# Tuning a minibinder against RecX

The starting design is a 71-residue minibinder whose second helix lies against the regulatory protein RecX from Syntrophotalea carbinolica.

Target: MAPRTDAWSSALRLLSRREYSEAMLRERLQRKGFDSDQIEHALERCRSYNYVNDERFARIRARQLLASGRAVGPALMADLRHQRIGDSIARKAINDLEEEFSQAEILKDLCQRRFPDFDFQTADDRSRRRVFNYLRRRGFASAVLFQYFSEER

Starting design: MKKLNKLQRLRLLRRLIKEAAEAFNAFRDEVLAKAGVGDDQDALSNEDHIALIQFRQGLDKGIERIQEEAK

The two are predicted to dock like this:
Amino acid sequence: MAPRTDAWSSALRLLSRREYSEAMLRERLQRKGFDSDQIEHALERCRSYNYVNDERFARIRARQLLASGRAVGPALMADLRHQRIGDSIARKAINDLEEEFSQAEILKDLCQRRFPDFDFQTADDRSRRRVFNYLRRRGFASAVLFQYFSEER
Amino acid sequence: MKKLNKLQRLRLLRRLIKEAAEAFNAFRDEVLAKAGVGDDQDALSNEDHIALIQFRQGLDKGIERIQEEAK
Repeated sequence: MAPRTDAWSSALRLLSRREYSEAMLRERLQRKGFDSDQIEHALERCRSYNYVNDERFARIRARQLLASGRAVGPALMADLRHQRIGDSIARKAINDLEEEFSQAEILKDLCQRRFPDFDFQTADDRSRRRVFNYLRRRGFASAVLFQYFSEER
Repeated sequence: MKKLNKLQRLRLLRRLIKEAAEAFNAFRDEVLAKAGVGDDQDALSNEDHIALIQFRQGLDKGIERIQEEAK
């Protein structure tokens, strides 16, 4: 029988697919219609078994975003805030990962996948603007982009 | 072929573990789709879901341990 009548069982189904911040897990259980007492008891059990942990979530989420180039710098921080992670925990997770990830290498890999035919030196202004806007939305600062494209050959 | 140093070997191992976790999650999602279940109609028991949570967390813990040893 599906565990849809029980917040605990619903939390386990969600957590088996991926990590959640506690606040996002609470929100998902609320959307499923469980009452506050059911939700808080389920979350308490999740915490006691370490199935939910905001510090762990922040590290895993940040690592995934950095490795894929989906978010760096300010965009990475904004993503963690959207996941309802407190600034202290988010900042620590990002700082811990700075030694592991080179933004220059992330940028290089992202550009090779997304803009394989882009050549900054010969591109028209429209193409340059499109590429820069795309990369800035992911959190790369303009100075970083100009340095990277001026050194790329 | 050039020999990888200790730090490079640890980074490679971490990437391989991460790829194994991603492959496991993709296979699990395929199994759930073939069973015709959504989030609320999962054919897996609570014990099965706990095992999947523990497996994923074990892989992540292994990655962190490798990271600490590379410092």

Binder Ile50 and Ile53 cover a hydrophobic patch around target Leu12 and Tyr51, while binder Arg56 forms a salt bridge with target Glu19. All structures and binding effects here, however plausible, are computed rather than measured.

## Aspartate 40 to tyrosine, histidine 49 to methionine

Binder Asp40 pairs with target Lys32, while binder His49 touches target Leu12 and Arg13 and hydrogen-bonds to Ser16. Following both replacements, predicted binding is essentially unaltered, so the start remains the working design.

The tyrosine hydrogen-bonds to target Arg13, and the methionine keeps histidine's neighbors without its hydrogen bond. Gains and losses may cancel.

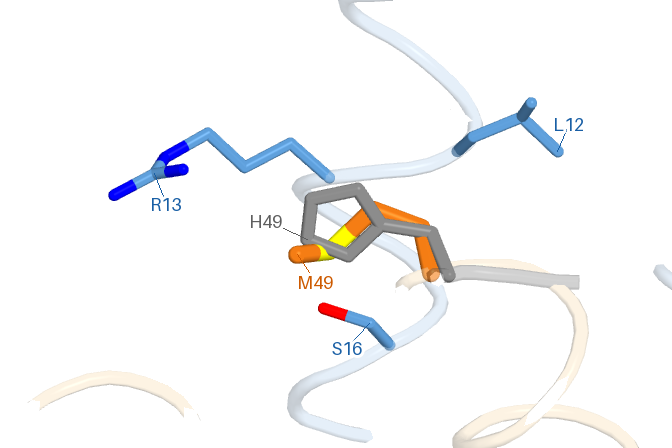
Histidine 49 to methionine, with the old side chain gray, the new orange, and target Leu12, Arg13 and Ser16 blue. Only one of the repeated predictions is pictured each time, with dashes for its possible hydrogen bonds; the text goes by what most predictions agree on, which may be fewer bonds.

## Glutamine 57 to methionine

Binder Gln57 hydrogen-bonds to the backbone of target Asn50. Against the working design, methionine has a slight predicted advantage and is kept.

It rests against target Asn50, Tyr51 and Arg56, probably extending the hydrophobic contact.

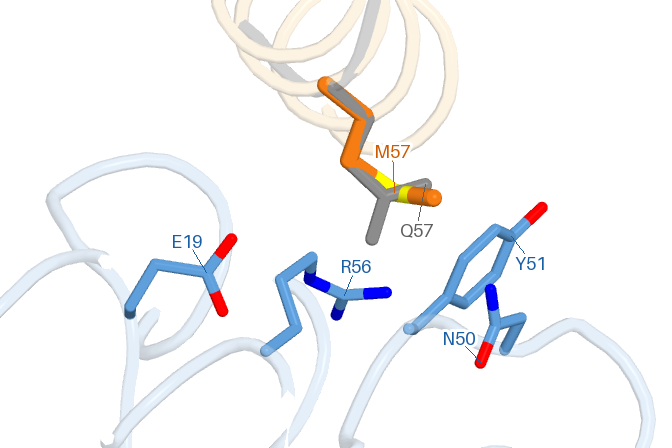
Glutamine 57 to methionine, beside target Asn50, Tyr51 and Arg56.

## Methionine 57 to tyrosine

Binder Met57 touches target Asn50, Tyr51 and Arg56. The tyrosine replacement reduces predicted affinity and is dropped.

Tyrosine hydrogen-bonds to target Asn50 but loses Tyr51, suggesting that a flexible chain fits better than a rigid ring.

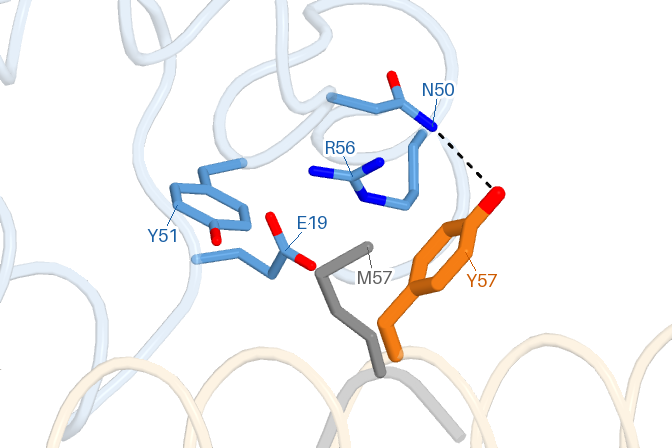
Methionine 57 to tyrosine, beside target Asn50, Tyr51 and Arg56.

## Histidine 49 to methionine, glutamine 54 to glutamate

Binder His49 hydrogen-bonds to target Ser16, and binder Gln54 grazes target Tyr51. Taken together, the replacements appear to favor modelled binding, and both are kept.

The methionine lies against target Leu12, Arg13 and Ser16, while the glutamate hydrogen-bonds to Tyr51. That bond may help, but neither replacement is tested alone.

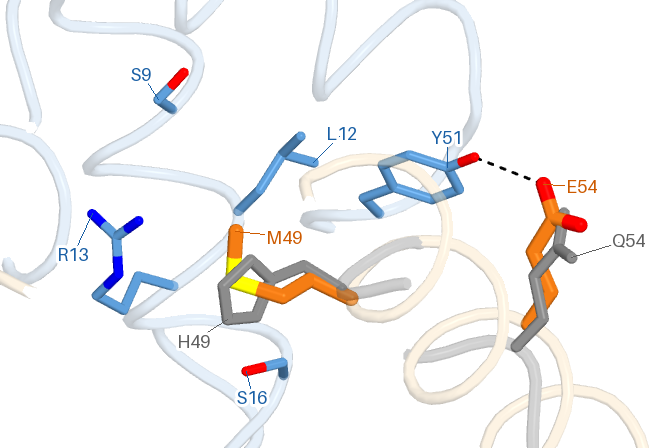
Histidine 49 to methionine and glutamine 54 to glutamate, near target Leu12, Ser16 and Tyr51.

## Arginine 11 to glutamate, methionine 57 to glutamine

Binder Arg11 pairs with target Glu100, and binder Met57 covers target Tyr51. According to the prediction, this variant is worse at holding the target, so it is discarded.

The glutamate pairs with target Arg63, while the glutamine returns to the Asn50 backbone. Losing methionine's nonpolar contact plausibly contributes.

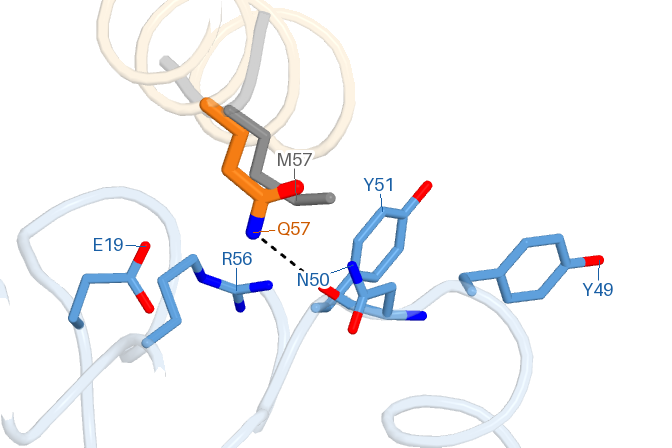
Methionine 57 to glutamine, beside target Asn50 and Tyr51.

## Aspartate 42 to leucine, arginine 56 to histidine

Binder Asp42 pairs with target Arg17, while binder Arg56 holds target Glu19 and the Leu15 backbone. The computed change in binding is a large decrease, and neither replacement is kept.

The binder sits differently, with leucine making no steady contact and histidine meeting target Phe146. The lost salt bridges may have set its orientation.

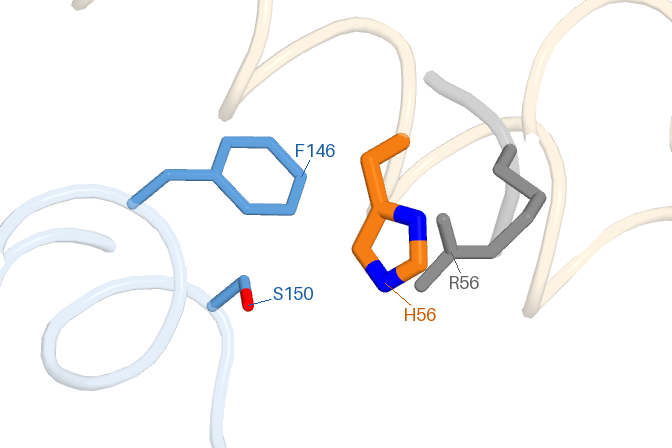
Arginine 56 to histidine near target Phe146 and Ser150, with the old binder overlaid on the new pose.

## Asparagine 46 to leucine, methionine 57 to phenylalanine

Binder Asn46 hydrogen-bonds to target Ser9, and binder Met57 leans on target Tyr51. Following these replacements, predicted binding is greatly reduced, and the working design stands.

The variant cannot be placed reliably on the target, so no contacts explain the result.

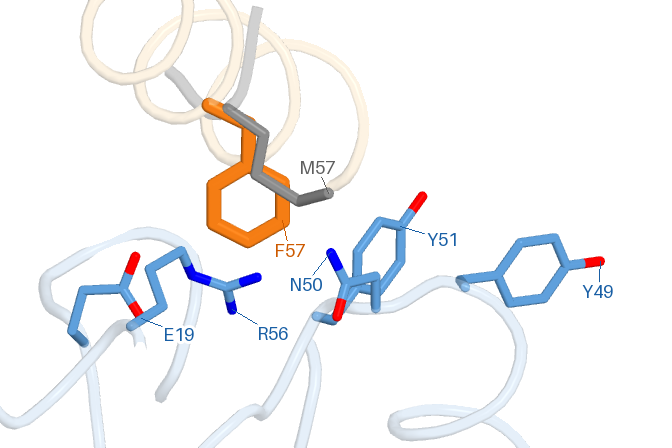
Methionine 57 to phenylalanine, with target Asn50, Tyr51 and Arg56.

## Asparagine 25 to tyrosine, glutamine 41 to tyrosine

Binder Asn25 hydrogen-bonds to the backbone of target Arg17, and binder Gln41 brushes target Pro3 and Arg13. The predicted advantage goes heavily to the working design, which stays.

The tyrosines hydrogen-bond with target Ser16 and Arg13, while binder Arg11 trades target Glu100 for Asp109. These contacts do not readily explain so large a loss.

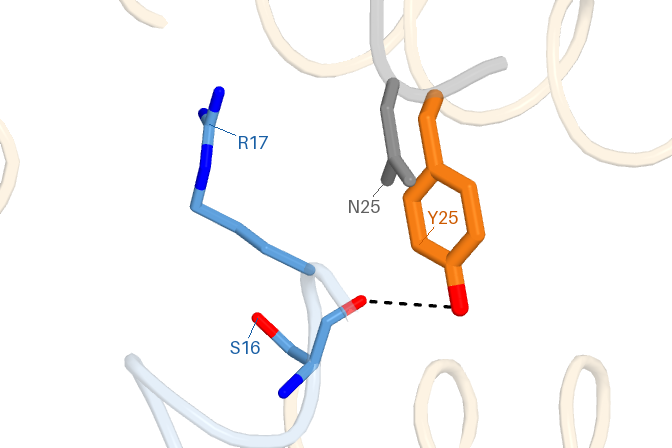
Asparagine 25 to tyrosine, beside target Ser16 and Arg17.

## Asparagine 46 to proline, arginine 56 to histidine

Binder Asn46 and Arg56 engage target Ser9 and Glu19, respectively. The double replacement sharply reduces predicted affinity and is dropped.

No dependable placement emerges. Proline may disturb the helix, and histidine, shorter and mostly uncharged, probably cannot reproduce arginine's salt bridge.

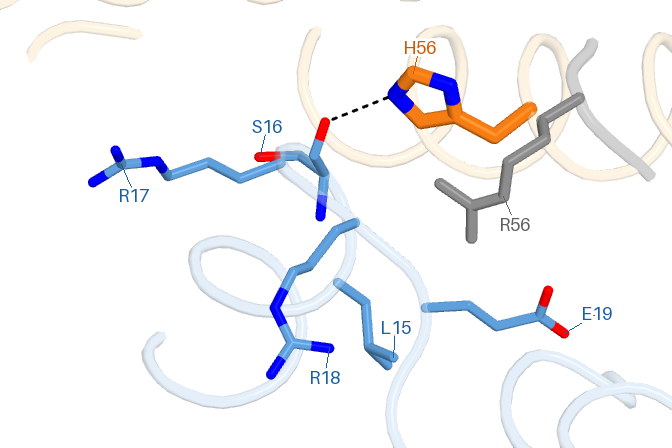
Arginine 56 to histidine, with target Leu15, Arg18 and Glu19.

## Leucine 32 to tryptophan

Binder Leu32 only just reaches target Arg17. Taken on its own, tryptophan appears to disfavor modelled binding and is set aside.

It meets target Arg13, while binder Arg11 loses target Glu100. The bulky ring may nudge the first helix out of position.

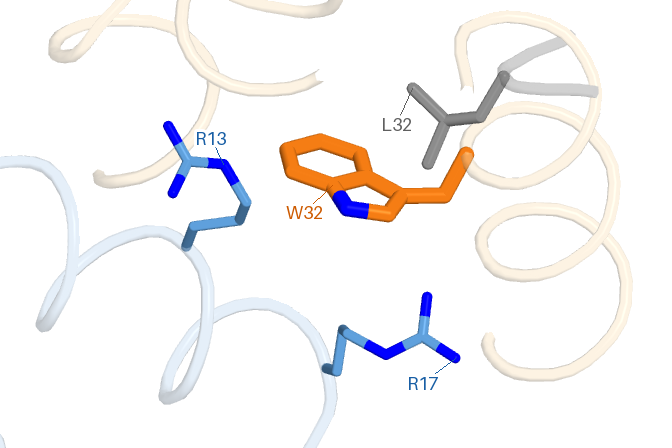
Leucine 32 to tryptophan near target Arg13 and Arg17, with the old binder overlaid on the new pose.

## Glutamate 54 to glutamine, glutamine 67 to methionine

Binder Glu54 and Gln67 hydrogen-bond to target Tyr51 and Glu100, respectively. According to the prediction, the replacements make the binder far better at holding the target. Both are kept, restoring the original Gln54.

Neither new side chain makes much contact, but the binder shifts, bringing its Lys6, Leu7 and Leu10 against target Glu105, Lys108 and Ala67. The gain may come from this first-helix engagement, though neither replacement can be credited alone.

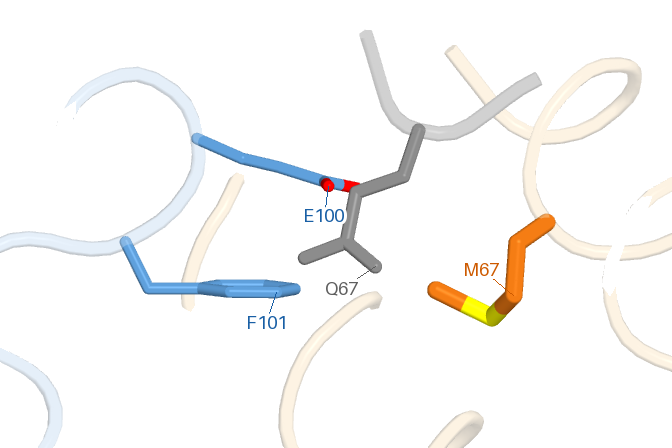
Glutamine 67 to methionine near target Glu100 and Phe101, with the old binder overlaid on the new pose.

## Asparagine 46 to tyrosine, isoleucine 50 to tyrosine

Binder Asn46 hydrogen-bonds to target Ser9, and binder Ile50 spans target Leu12 and Tyr51. Computed binding shows a large decrease, so neither tyrosine is kept.

Both rings touch target Leu12, but the Ser9 bond and isoleucine's Tyr51 contact vanish as the binder shifts. Crowding is a likely cause.

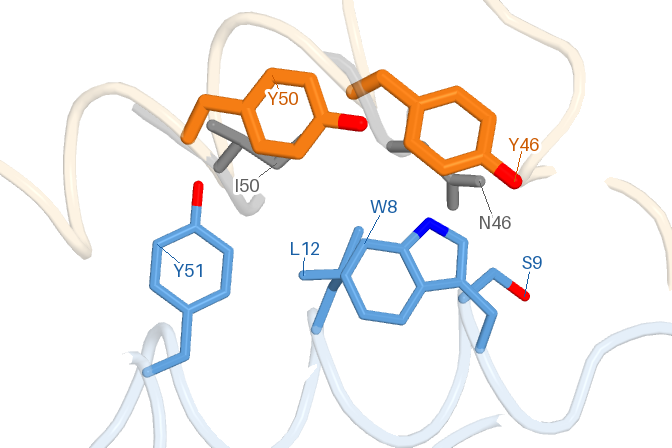
Asparagine 46 and isoleucine 50 to tyrosine, beside target Ser9, Leu12 and Tyr51.

## Methionine 67 to tryptophan

Binder Met67 skims target Glu100 and Phe101. Following the replacement, predicted binding is about the same, so methionine stays.

Tryptophan settles against target Arg63 and Phe101, but binder Arg56 loses its salt bridge, perhaps offsetting the added contact.

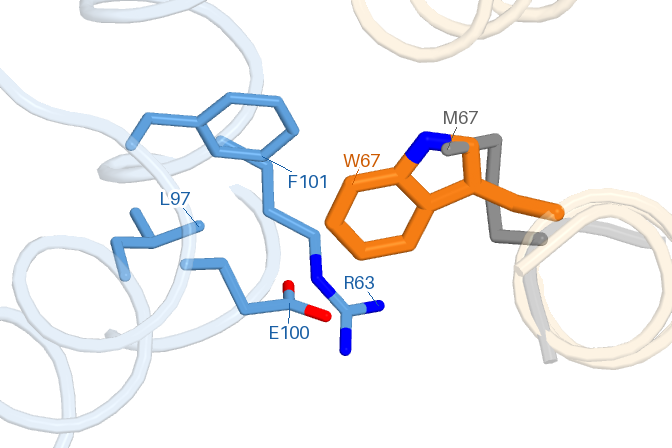
Methionine 67 to tryptophan, beside target Arg63, Glu100 and Phe101.

## Aspartate 60 to tryptophan, lysine 71 to tyrosine

Binder Asp60 and Lys71 touch target Ile60 and Glu100, respectively. The predicted comparison is a tie, leaving the working design unchanged.

Both contacts persist, and tryptophan also reaches target Gln64. Extra aromatic surface seems to add little here.

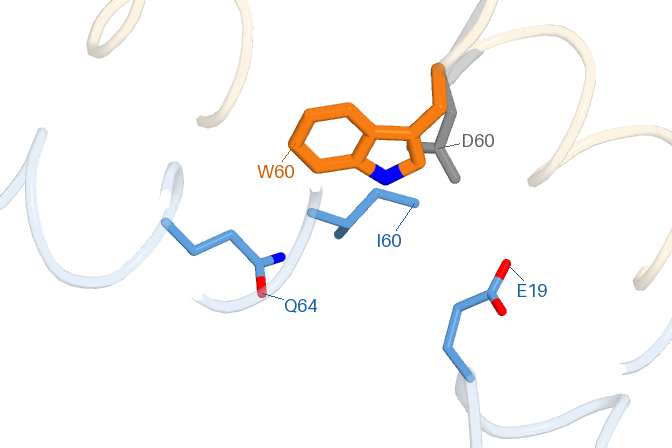
Aspartate 60 to tryptophan, beside target Glu19, Ile60 and Gln64.

## Isoleucine 17 to leucine, asparagine 46 to aspartate

Binder Ile17 touches target Gln64, and binder Asn46 hydrogen-bonds to target Ser9. The replacements are roughly neutral for predicted affinity and are not adopted.

Both interactions survive, and aspartate adds a salt bridge to target Arg4. Similar side-chain sizes probably preserve the fit.

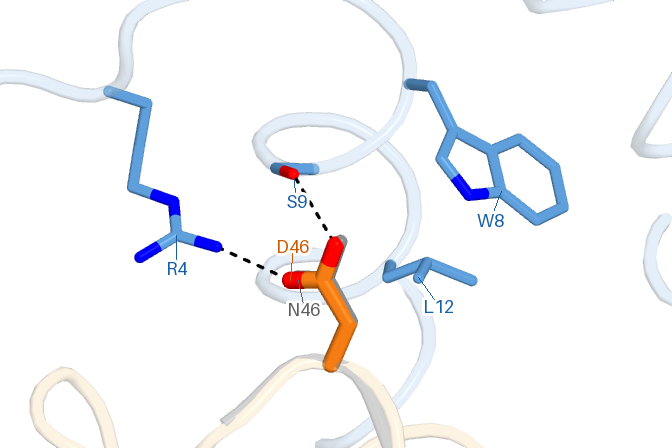
Asparagine 46 to aspartate, beside target Arg4, Ser9 and Leu12.

## The resulting design

The best design carries histidine 49, glutamine 57 and glutamine 67 each changed to methionine. It is predicted to bind far better than the start, with a confidently modelled interface.

Final design: MKKLNKLQRLRLLRRLIKEAAEAFNAFRDEVLAKAGVGDDQDALSNEDMIALIQFRMGLDKGIERIMEEAK

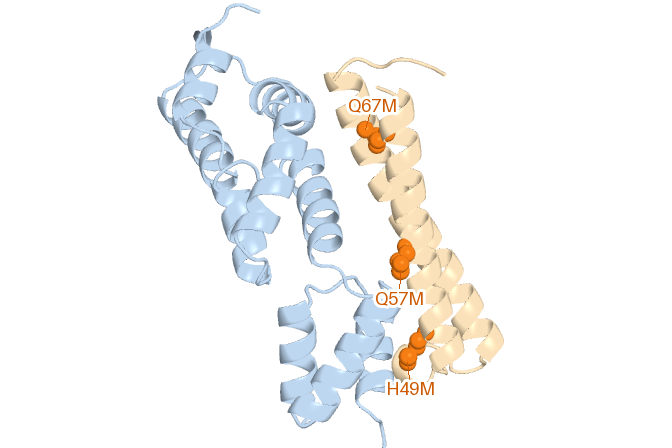
The final complex, with target pale blue, binder pale orange, and side chains differing from the start as orange spheres.

## What RecX wants from a binder

The predictions favor aliphatic side chains at binder positions 49, 50, 53 and 57, covering the target surface around Leu12 and Tyr51, with methionine the best tried at 57. On either side, they favor a small hydrogen-bonding residue at binder 46 for target Ser9 and arginine at binder 56 for target Glu19, although both preferences come from paired replacements.

In the favored placement, binder Leu10 and Leu13 also cover target Ala67 and Phe101, while binder Arg11 and Arg14 pair with target Asp109. Binder position 67 accepts methionine or tryptophan.

The predictions argue against giving up the polar anchors at binder 46 and 56, and against variants with aromatic rings at binder 32 or 57, at 25 with 41, or at 46 with 50. Rings at binder 60 and 71 are tolerated but bring no expected gain.